The starting design is a nanobody modelled against an exosome protein from Nitrososphaerota.

Target sequence: MTLSTSIHIVAHATEDVPKILQKINDVFSIPKEKILVSSAEGHWGNEISLIKADCGHKESKVLLERIISNLKIGEKKFLLQSISNSFDEKDNFYIRLNKQSMCKGAISLSEHDSIRIRFKAIKEFNQNNKFRDHVMSLFTKK

Starting nanobody: QVQLVESGGGLVQVGGSLRLSCVVSGSISSLPSIGWYRQAPGKRREMVADITREGIITYAGSVKGRFTISRDNAKKTSYLQMNNVKPEDTGVYYCRLESILLYWGQGTQVTVSS

The predicted pose of the binder on its target:
């Protein structure tokens, strides 16, 4: 299975960006050298940090399986009941994790102040909905 | 649960202006990231503009400088101001909401005539 991953996090100026980078390394096994940090201006003119990481095939496979396996049963049910809404028009799989929980070493879903993760399958794997079926099978594993 | 309703589409002359609106309703406490996409006949749906919860804006190169995306958090509404429209801007315009789940509106037709 051939996957790639993009991870996006927004941090306010008052947040501890070095701590967030360390936790991305600890929890997601992404080296700090592969994490890009830039600045942007938010809606009210406030400075924010944009934290971005991209993962190749091996890291993406491990990350996808780790995230789904560590979701609580209720969170898995929530996503599975509306699983079509976790995929975009190009069949990329989206998940949003709680940034504060990640900083404590845990994986949970969150709408607000979240870690945005997108998984993309290579064209050959994405034929005949194989990626969707694979993702769904991960939700039903014990 | 969550509904998106686009409005403001229609016929507009080349060089003219049009403002699209996307009103979000349902069980949502605050407006998350919202984007505008368009689809011309026989083509893939493409991103036009996006605005994040934090207010970070991204435009497709083909519309940069001509279109302006904005959001009104109190009204849970996004606007797309389309200025100096061109024939290639013709298509169905969709808003997309990105929360934990992705939601689409039904779309509004924009037709640019000479």
């Amino acid at each position: 299975m051939t996957l790639s991953t993009s991870i996006h996090i927004v941090a306010h100026a008052t947040e501890d960006v070095p701590k967030i980078l360390q936790k991305i390394n600890d929890v997601f096994s992404i080296p700090k050298e592969k994490i890009l940090v830039s600045s942007a201006e938010g809606h009210w003119g406030n400075e924010i940090s944009l934290i971005k990481a991209d993962c190749g095939h091996k890291e993406s496979k491990v990350l996808l399986e780790r995230i789904i396996s560590n979701l609580k049963i209720g969170e898995k049910k929530f996503l599975l009941q509306s699983i079509s809404n976790s995929f975009d028009e190009k069949d990329n799989f989206y998940i949003r994790l709680n940034k504060q929980s990640m900083c404590k070493g845990a994986i949970s879903l969150s709408e607000h102040d979240s870690i945005r993760i997108r998984f993309k399958a290579i064209k050959e794997f994405n034929q005949n909905n194989k990626f969707r079926d694979h993702v769904m099978s991960l939700f039903t594993k014990k | 649960q969550v509904q998106l309703v686009e409005s403001g589409g229609g016929l507009v002359q080349v060089g003219g202006s049009l403002r699209l609106s996307c009103v979000v309703s349902g069980s949502i406490s605050s407006l998350p990231s919202i984007g505008w996409y368009r689809q011309a006949p026989g083509k893939r749906r493409e991103m036009v503009a996006d605005i994040t919860r934090e207010g970070i804006i991204t435009y497709a190169g083909s519309v940069k400088g001509r279109f302006t995306i904005s959001r009104d958090n109190a009204k849970k509404t996004s606007y797309l101001q389309m200025n100096n429209v061109k024939p290639e801007d013709t298509g169905v315009y969709y808003c997309r909401l990105e929360s934990i789940l992705l939601y689409w509106g039904q779309g509004t037709q924009v037709t640019v005539s000479s």

Every structure and binding outcome here comes from computation, not measurement. Residues are numbered sequentially along each chain, not by an antibody scheme.

The nanobody sits on the target mainly through CDR2 and CDR3. In CDR2, R53 forms a salt bridge with the target's E111, while E54 and I56 rest on target strands at V10, I48 and L50. In CDR3, E98 pairs with the target's R96 and R116, and I100, L101 and L102 lie along a surface that includes the target's F78, N85 and Y94. Each candidate mutates the incumbent, the best design so far, and is compared with it.

## Candidate 1: position 29

What does S to D at position 29, in CDR1, do to binding?

Prediction: Affinity is essentially unchanged, and the incumbent stays. S29 only grazes the target's H112, and the aspartate finds no lasting partner, so there seems little to gain or lose.

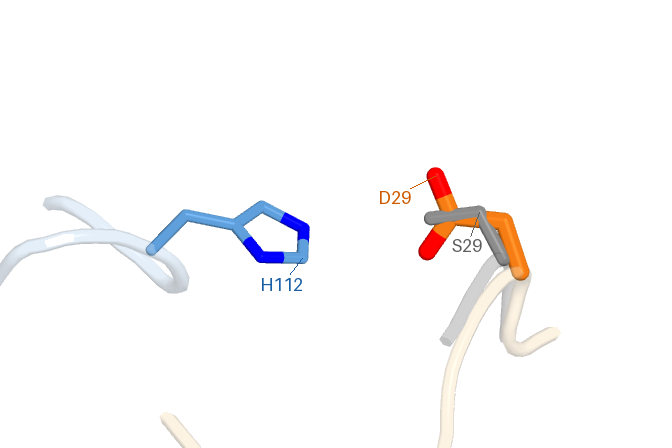
S to D at position 29 near the target's H112, with the old side chain gray, the new one orange and target residues blue. Only one of the repeated predictions is pictured each time, with dashes for its possible hydrogen bonds; some don't hold up in repeat predictions, and the text doesn't count them.

## Candidate 2: position 102

How does the binder fare with L to S at position 102, in CDR3?

Prediction: Affinity decreases sharply, and the mutation is dropped. L102 lies against the target's D88 and Y94 while its backbone hydrogen-bonds to the target's N85. With serine, the complex cannot be modelled reliably, which suggests that the leucine's nonpolar bulk helps seat the loop.

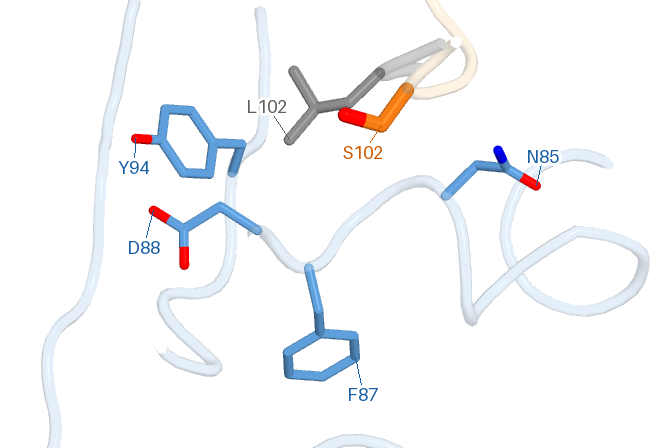
L to S at position 102, overlaid on the earlier pose, with the target's N85, F87, D88 and Y94.

## Candidate 3: position 101

What follows from L to S at position 101, also in CDR3?

Prediction: This is expected to be a weaker binder, so the incumbent remains. Leucine touches the target's F78 and N85, but serine reaches only N85. New contacts elsewhere, including a salt bridge from the binder's R96 to the target's E89, apparently cannot replace the hydrophobic contact with F78.

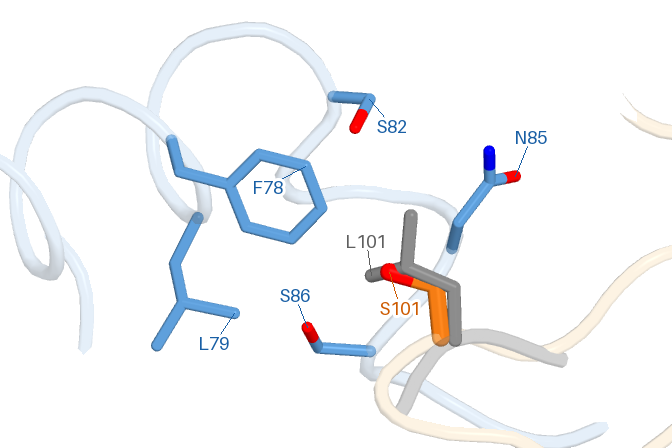
L to S at position 101 beside the target's F78, S82 and N85.

## Candidate 4: positions 53 and 56

What happens when CDR2 takes both R to N at position 53 and I to W at position 56?

Prediction: Affinity increases, and this candidate becomes the incumbent. Position 53 gives up its bonds to the target's E111 and H112, with asparagine just brushing the target's W44. The larger W56 keeps the contacts with the target's I48 and L50 and adds V10 and A40. Meanwhile, CDR1 residues S29, S30 and P32 engage the target's E111. Either broader hydrophobic coverage or this rearrangement could help, and neither mutation can be credited alone.

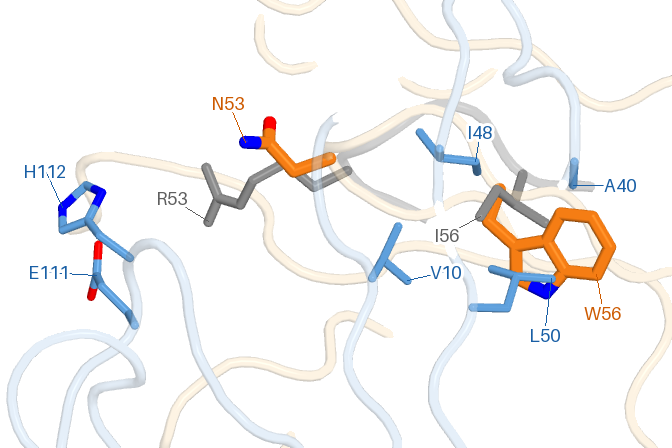
R to N at position 53 and I to W at position 56, with the target's V10, A40, I48, L50, E111 and H112.

## Candidate 5: position 99

How does S to D at position 99, in CDR3, affect binding?

Prediction: The candidate is expected to be a much weaker binder and is set aside. The backbone of S99 hydrogen-bonds to the target's R96, whereas the mutant has no dependable placement. Aspartate is larger and brings negative charge near the target's E111, and either could be unwelcome.

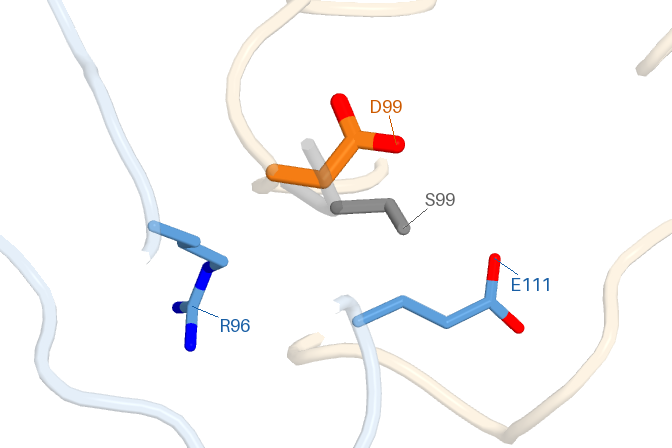
S to D at position 99, overlaid on the earlier pose, with the target's R96 and E111.

## Candidate 6: position 99

What about S to Q at position 99?

Prediction: Affinity decreases steeply, so serine stays. Again, no trustworthy pose emerges to replace the one linking S99 to the target's R96. Glutamine is neutral, so charge cannot explain both results. Limited room is a more plausible shared cause.

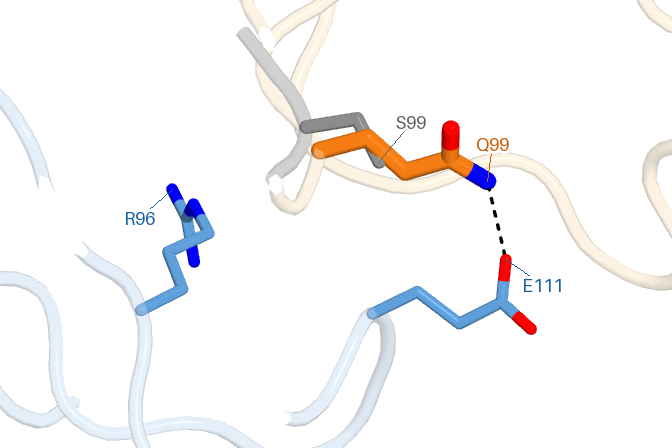
S to Q at position 99 near the target's R96 and E111.

## Candidate 7: positions 32 and 101

What comes of combining P to Q at position 32, in CDR1, with L to Q at position 101?

Prediction: Affinity decreases, and neither mutation is kept. P32 rests on the target's R96 and E111, while Q32 hydrogen-bonds to its E111 and H112. Q101 forms hydrogen bonds with the target's L79, S82 and S86 but loses F78, as serine did. Polar groups must shed water to bond, so these additions may not repay the lost packing, although the two mutations cannot be separated.

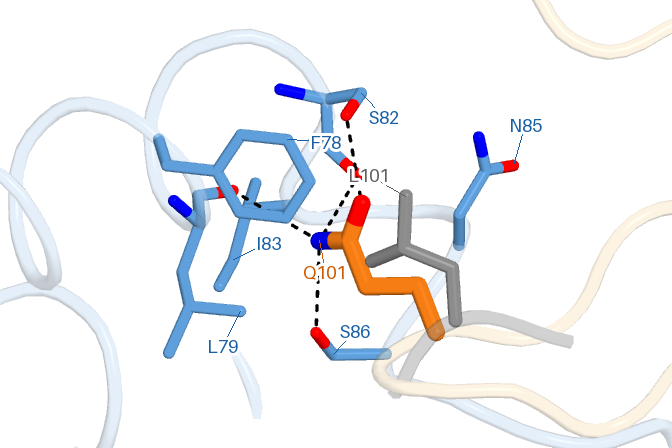
L to Q at position 101 among the target's F78, L79, S82, N85 and S86.

## Candidate 8: positions 56 and 102

What is the effect of W to I at position 56 together with L to I at position 102?

Prediction: Affinity holds about level, and the incumbent keeps W56 and L102. Back at isoleucine, position 56 touches only the target's I48. I102 loses the target's F87 but preserves the bonds to N85 and the packing against D88 and Y94. Unless the mutations offset each other, isoleucine can stand in for leucine, and W56 alone may not account for the earlier gain.

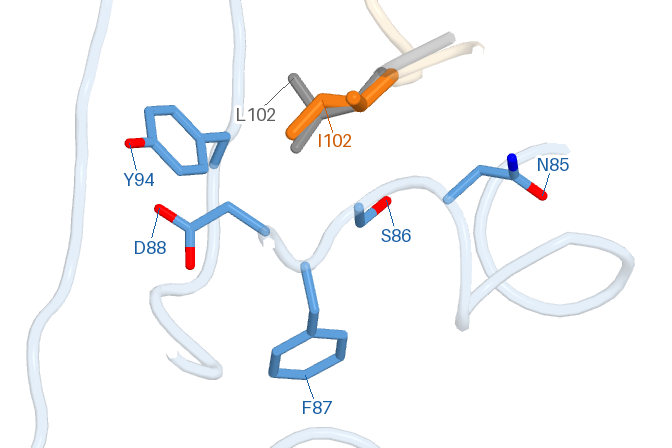
L to I at position 102 with the target's N85, F87, D88 and Y94.

## Candidate 9: position 55

Where does G to L at position 55, in CDR2, leave the design?

Prediction: It is expected to be a weaker binder, and glycine is retained. G55 makes a backbone-to-backbone hydrogen bond with the target's H43. Leucine merely leans on H43, and the binder's I51, E54 and W56 each lose contact with part of the target. Glycine permits backbone shapes that other residues resist, and this loop may depend on one.

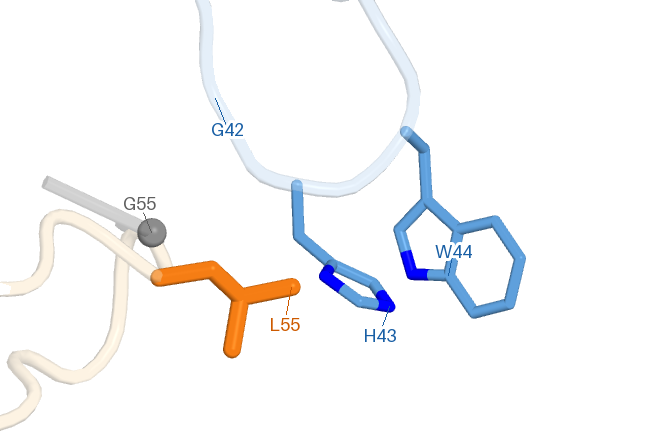
G to L at position 55 beside the target's G42, H43 and W44.

## Candidate 10: position 52

How does binding respond to T to W at position 52, in CDR2?

Prediction: This is expected to be a stronger binder, and it becomes the incumbent. Threonine hardly reaches the target's V10 and W44, whereas tryptophan lies against its H8, V10 and R116. A broad aromatic ring suits histidine, valine and arginine neighbours, and probably fills unused space. The binder's W56 also shifts from the target's A40 and I48 to H8 and K52, and the backbone of the binder's N53 gains a hydrogen bond to the target's W44.

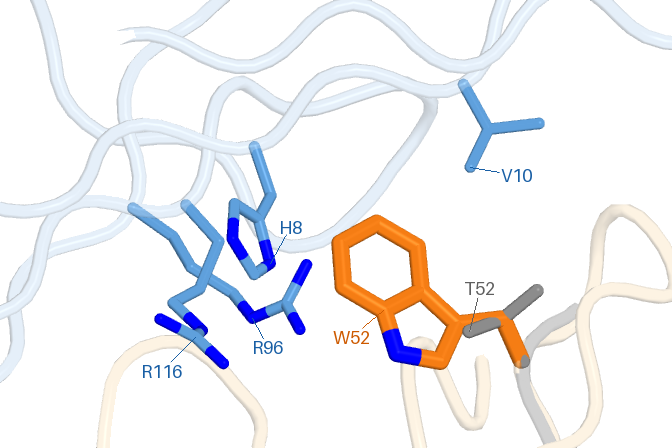
T to W at position 52 with the target's H8, V10, R96 and R116.

## Candidate 11: positions 53 and 102

What results from N to Y at position 53 plus L to S at position 102?

Prediction: Affinity decreases greatly, and both are discarded. Y53 keeps the backbone bond to the target's W44. S102 holds one backbone link to the target's N85 but loses the packing on N85, D88 and Y94. Since serine alone was very damaging earlier, it is the likelier cause.

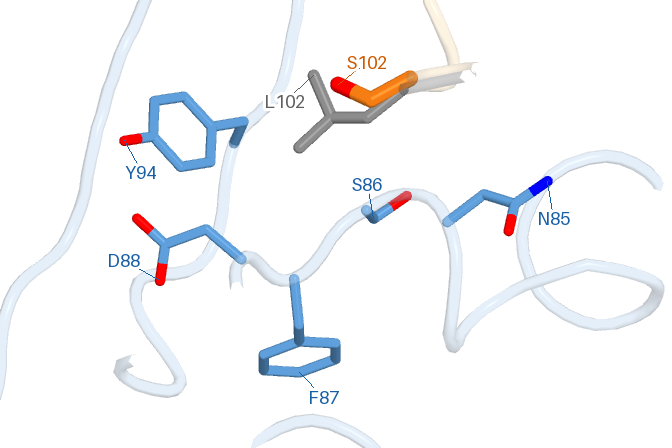
L to S at position 102 near the target's N85, D88 and Y94.

## Candidate 12: position 53

What does N to D at position 53 bring?

Prediction: Affinity stays much the same, so N53 remains. Both residues bond to the target's W44 through their backbone, which may be why the added charge matters little.

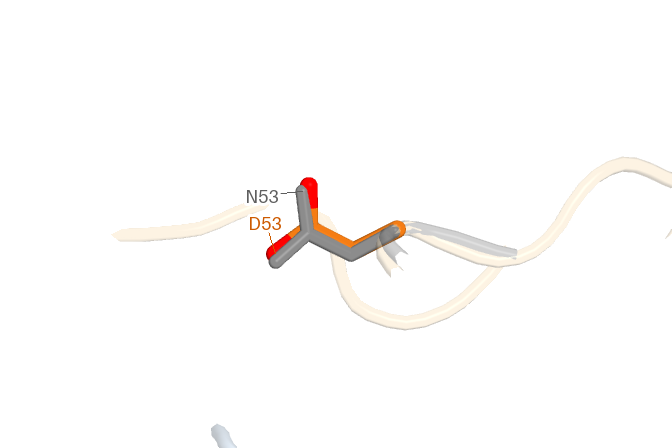
N to D at position 53, with no target residue close enough to draw.

## Candidate 13: position 100

How does I to E at position 100, in CDR3, turn out?

Prediction: A far weaker binder is expected, and the incumbent stands. I100 nestles among the target's F78, L109, S110 and E111, while the mutant yields no credible pose. Glutamate would put a charge against hydrophobic side chains and beside another acid, probably a costly combination.

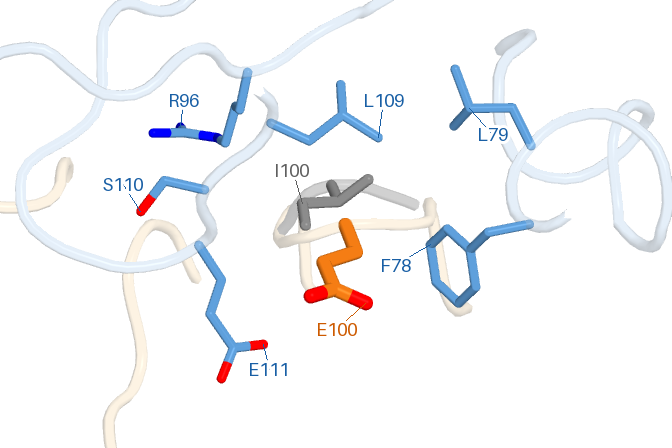
I to E at position 100, overlaid on the earlier pose, with the target's F78, L109, S110 and E111.

## Candidate 14: position 102

What happens with L to D at position 102?

Prediction: Affinity decreases by a wide margin, so leucine stays. Aspartate still touches the target's N85 but loses D88 and Y94. Although similar to leucine in shape, it lacks the nonpolar surface, and the target's acidic D88 may repel it.

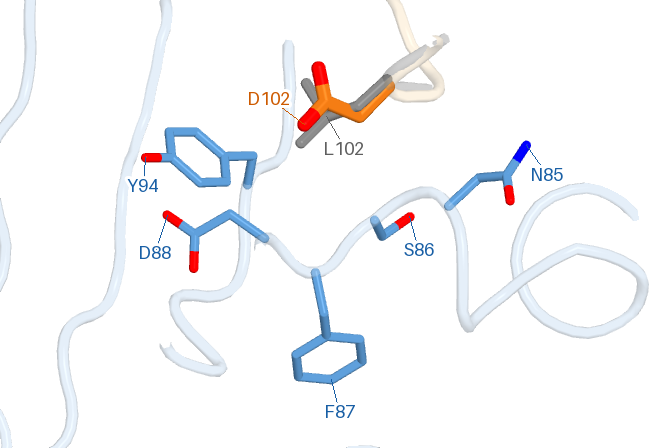
L to D at position 102 alongside the target's N85, D88 and Y94.

## Candidate 15: position 29

What does S to D at position 29 do in the current incumbent?

Prediction: Affinity is again about unchanged, and the mutation is not adopted. S29 now hydrogen-bonds to the target's E111, and aspartate replaces that bond with a nearby like charge. The contacts alone do not explain why this costs so little.

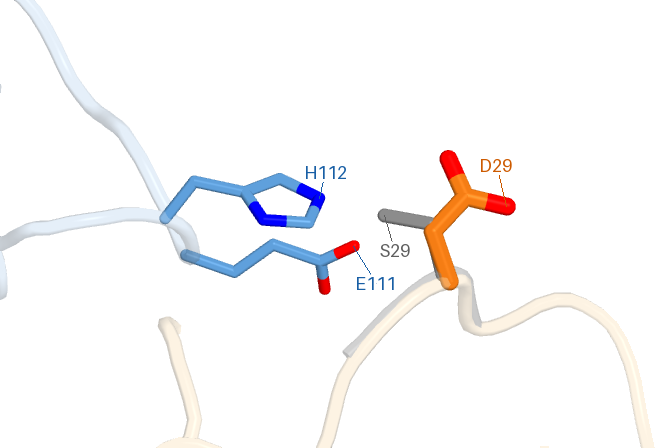
S to D at position 29 near the target's E111 and H112.

## Candidate 16: position 102

How does the design take L to Y at position 102?

Prediction: It is expected to be a much weaker binder and goes no further. Tyrosine keeps the hydrogen bonds to the target's N85 and still meets D88 and Y94, losing only the packing on N85. That hardly explains so large a drop, though the site may need a compact aliphatic shape.

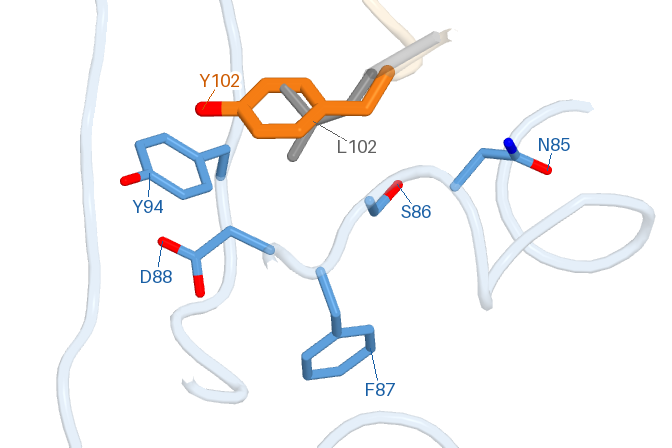
L to Y at position 102 with the target's N85, F87, D88 and Y94.

## Candidate 17: positions 51 and 101

What follows from I to T at position 51, in CDR2, with L to F at position 101?

Prediction: Affinity decreases, leaving the incumbent in place. T51 loses isoleucine's contact with the target's H43, and neighbouring CDR2 residues let go of the target's R116, W44 and N46, despite some new contacts. F101 keeps the target's F78, S82 and N85 and adds L79. This points toward position 51 as the cause, but neither mutation is tested alone.

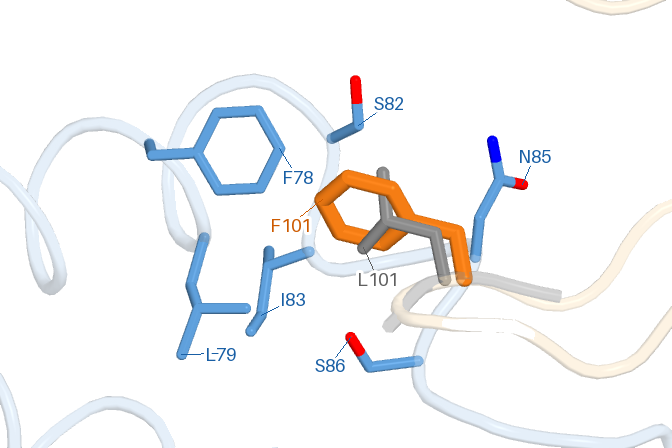
L to F at position 101 among the target's F78, L79, S82 and N85.

## Candidate 18: position 101

What is the outcome of L to Y at position 101?

Prediction: Affinity is roughly equal, and L101 is retained. Tyrosine covers the target's F78, L79, S82 and N85 and hydrogen-bonds to the backbone of F78 and L79. The binder's I100 and L102 lose some contact with the target's L109 and N85, respectively, which may cancel the gain.

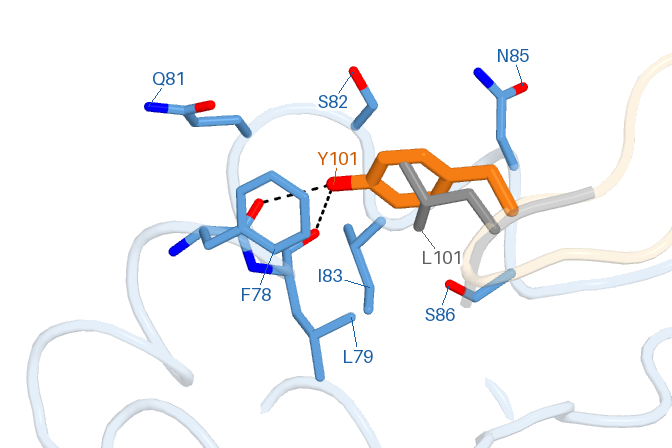
L to Y at position 101 beside the target's F78, L79, S82 and N85.

## What the predictions favor

The best design overall is candidate 10, which is expected to be a stronger binder than the start. It carries T to W at position 52, R to N at position 53 and I to W at position 56.

Final nanobody: QVQLVESGGGLVQVGGSLRLSCVVSGSISSLPSIGWYRQAPGKRREMVADIWNEGWITYAGSVKGRFTISRDNAKKTSYLQMNNVKPEDTGVYYCRLESILLYWGQGTQVTVSS

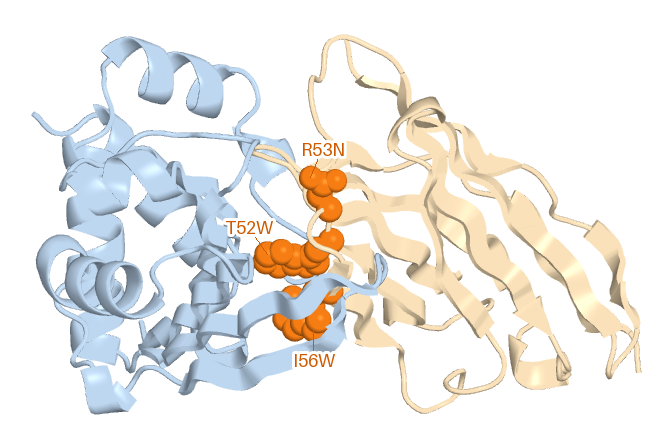
The final complex, with the target pale blue, the binder pale orange and side chains that differ from the start as orange spheres.

In CDR3, the predictions favor hydrophobic side chains of the right shape. Position 100 suits isoleucine against the target's F78 and L109. Position 101 appears to need enough bulk to reach F78, which leucine or tyrosine supplies. Position 102, beside the target's N85, D88 and Y94, favors leucine or possibly isoleucine. Position 99 is best left as a small serine. The binder's E98 pairs with the target's R96 and R116 in both the starting and final designs, though it is never varied.

In CDR2, the predictions favor tryptophan at position 52, against the target's H8, V10 and R116, and glycine at position 55, next to its H43. The evidence for tryptophan at 56 and isoleucine at 51 is less certain because it comes from paired mutations. Positions 29 and 53 tolerate aspartate.

The choices predicted to weaken binding, and so to be avoided, are aspartate or glutamine at 99, glutamate at 100, serine and probably glutamine at 101, serine, aspartate or tyrosine at 102, and leucine at 55.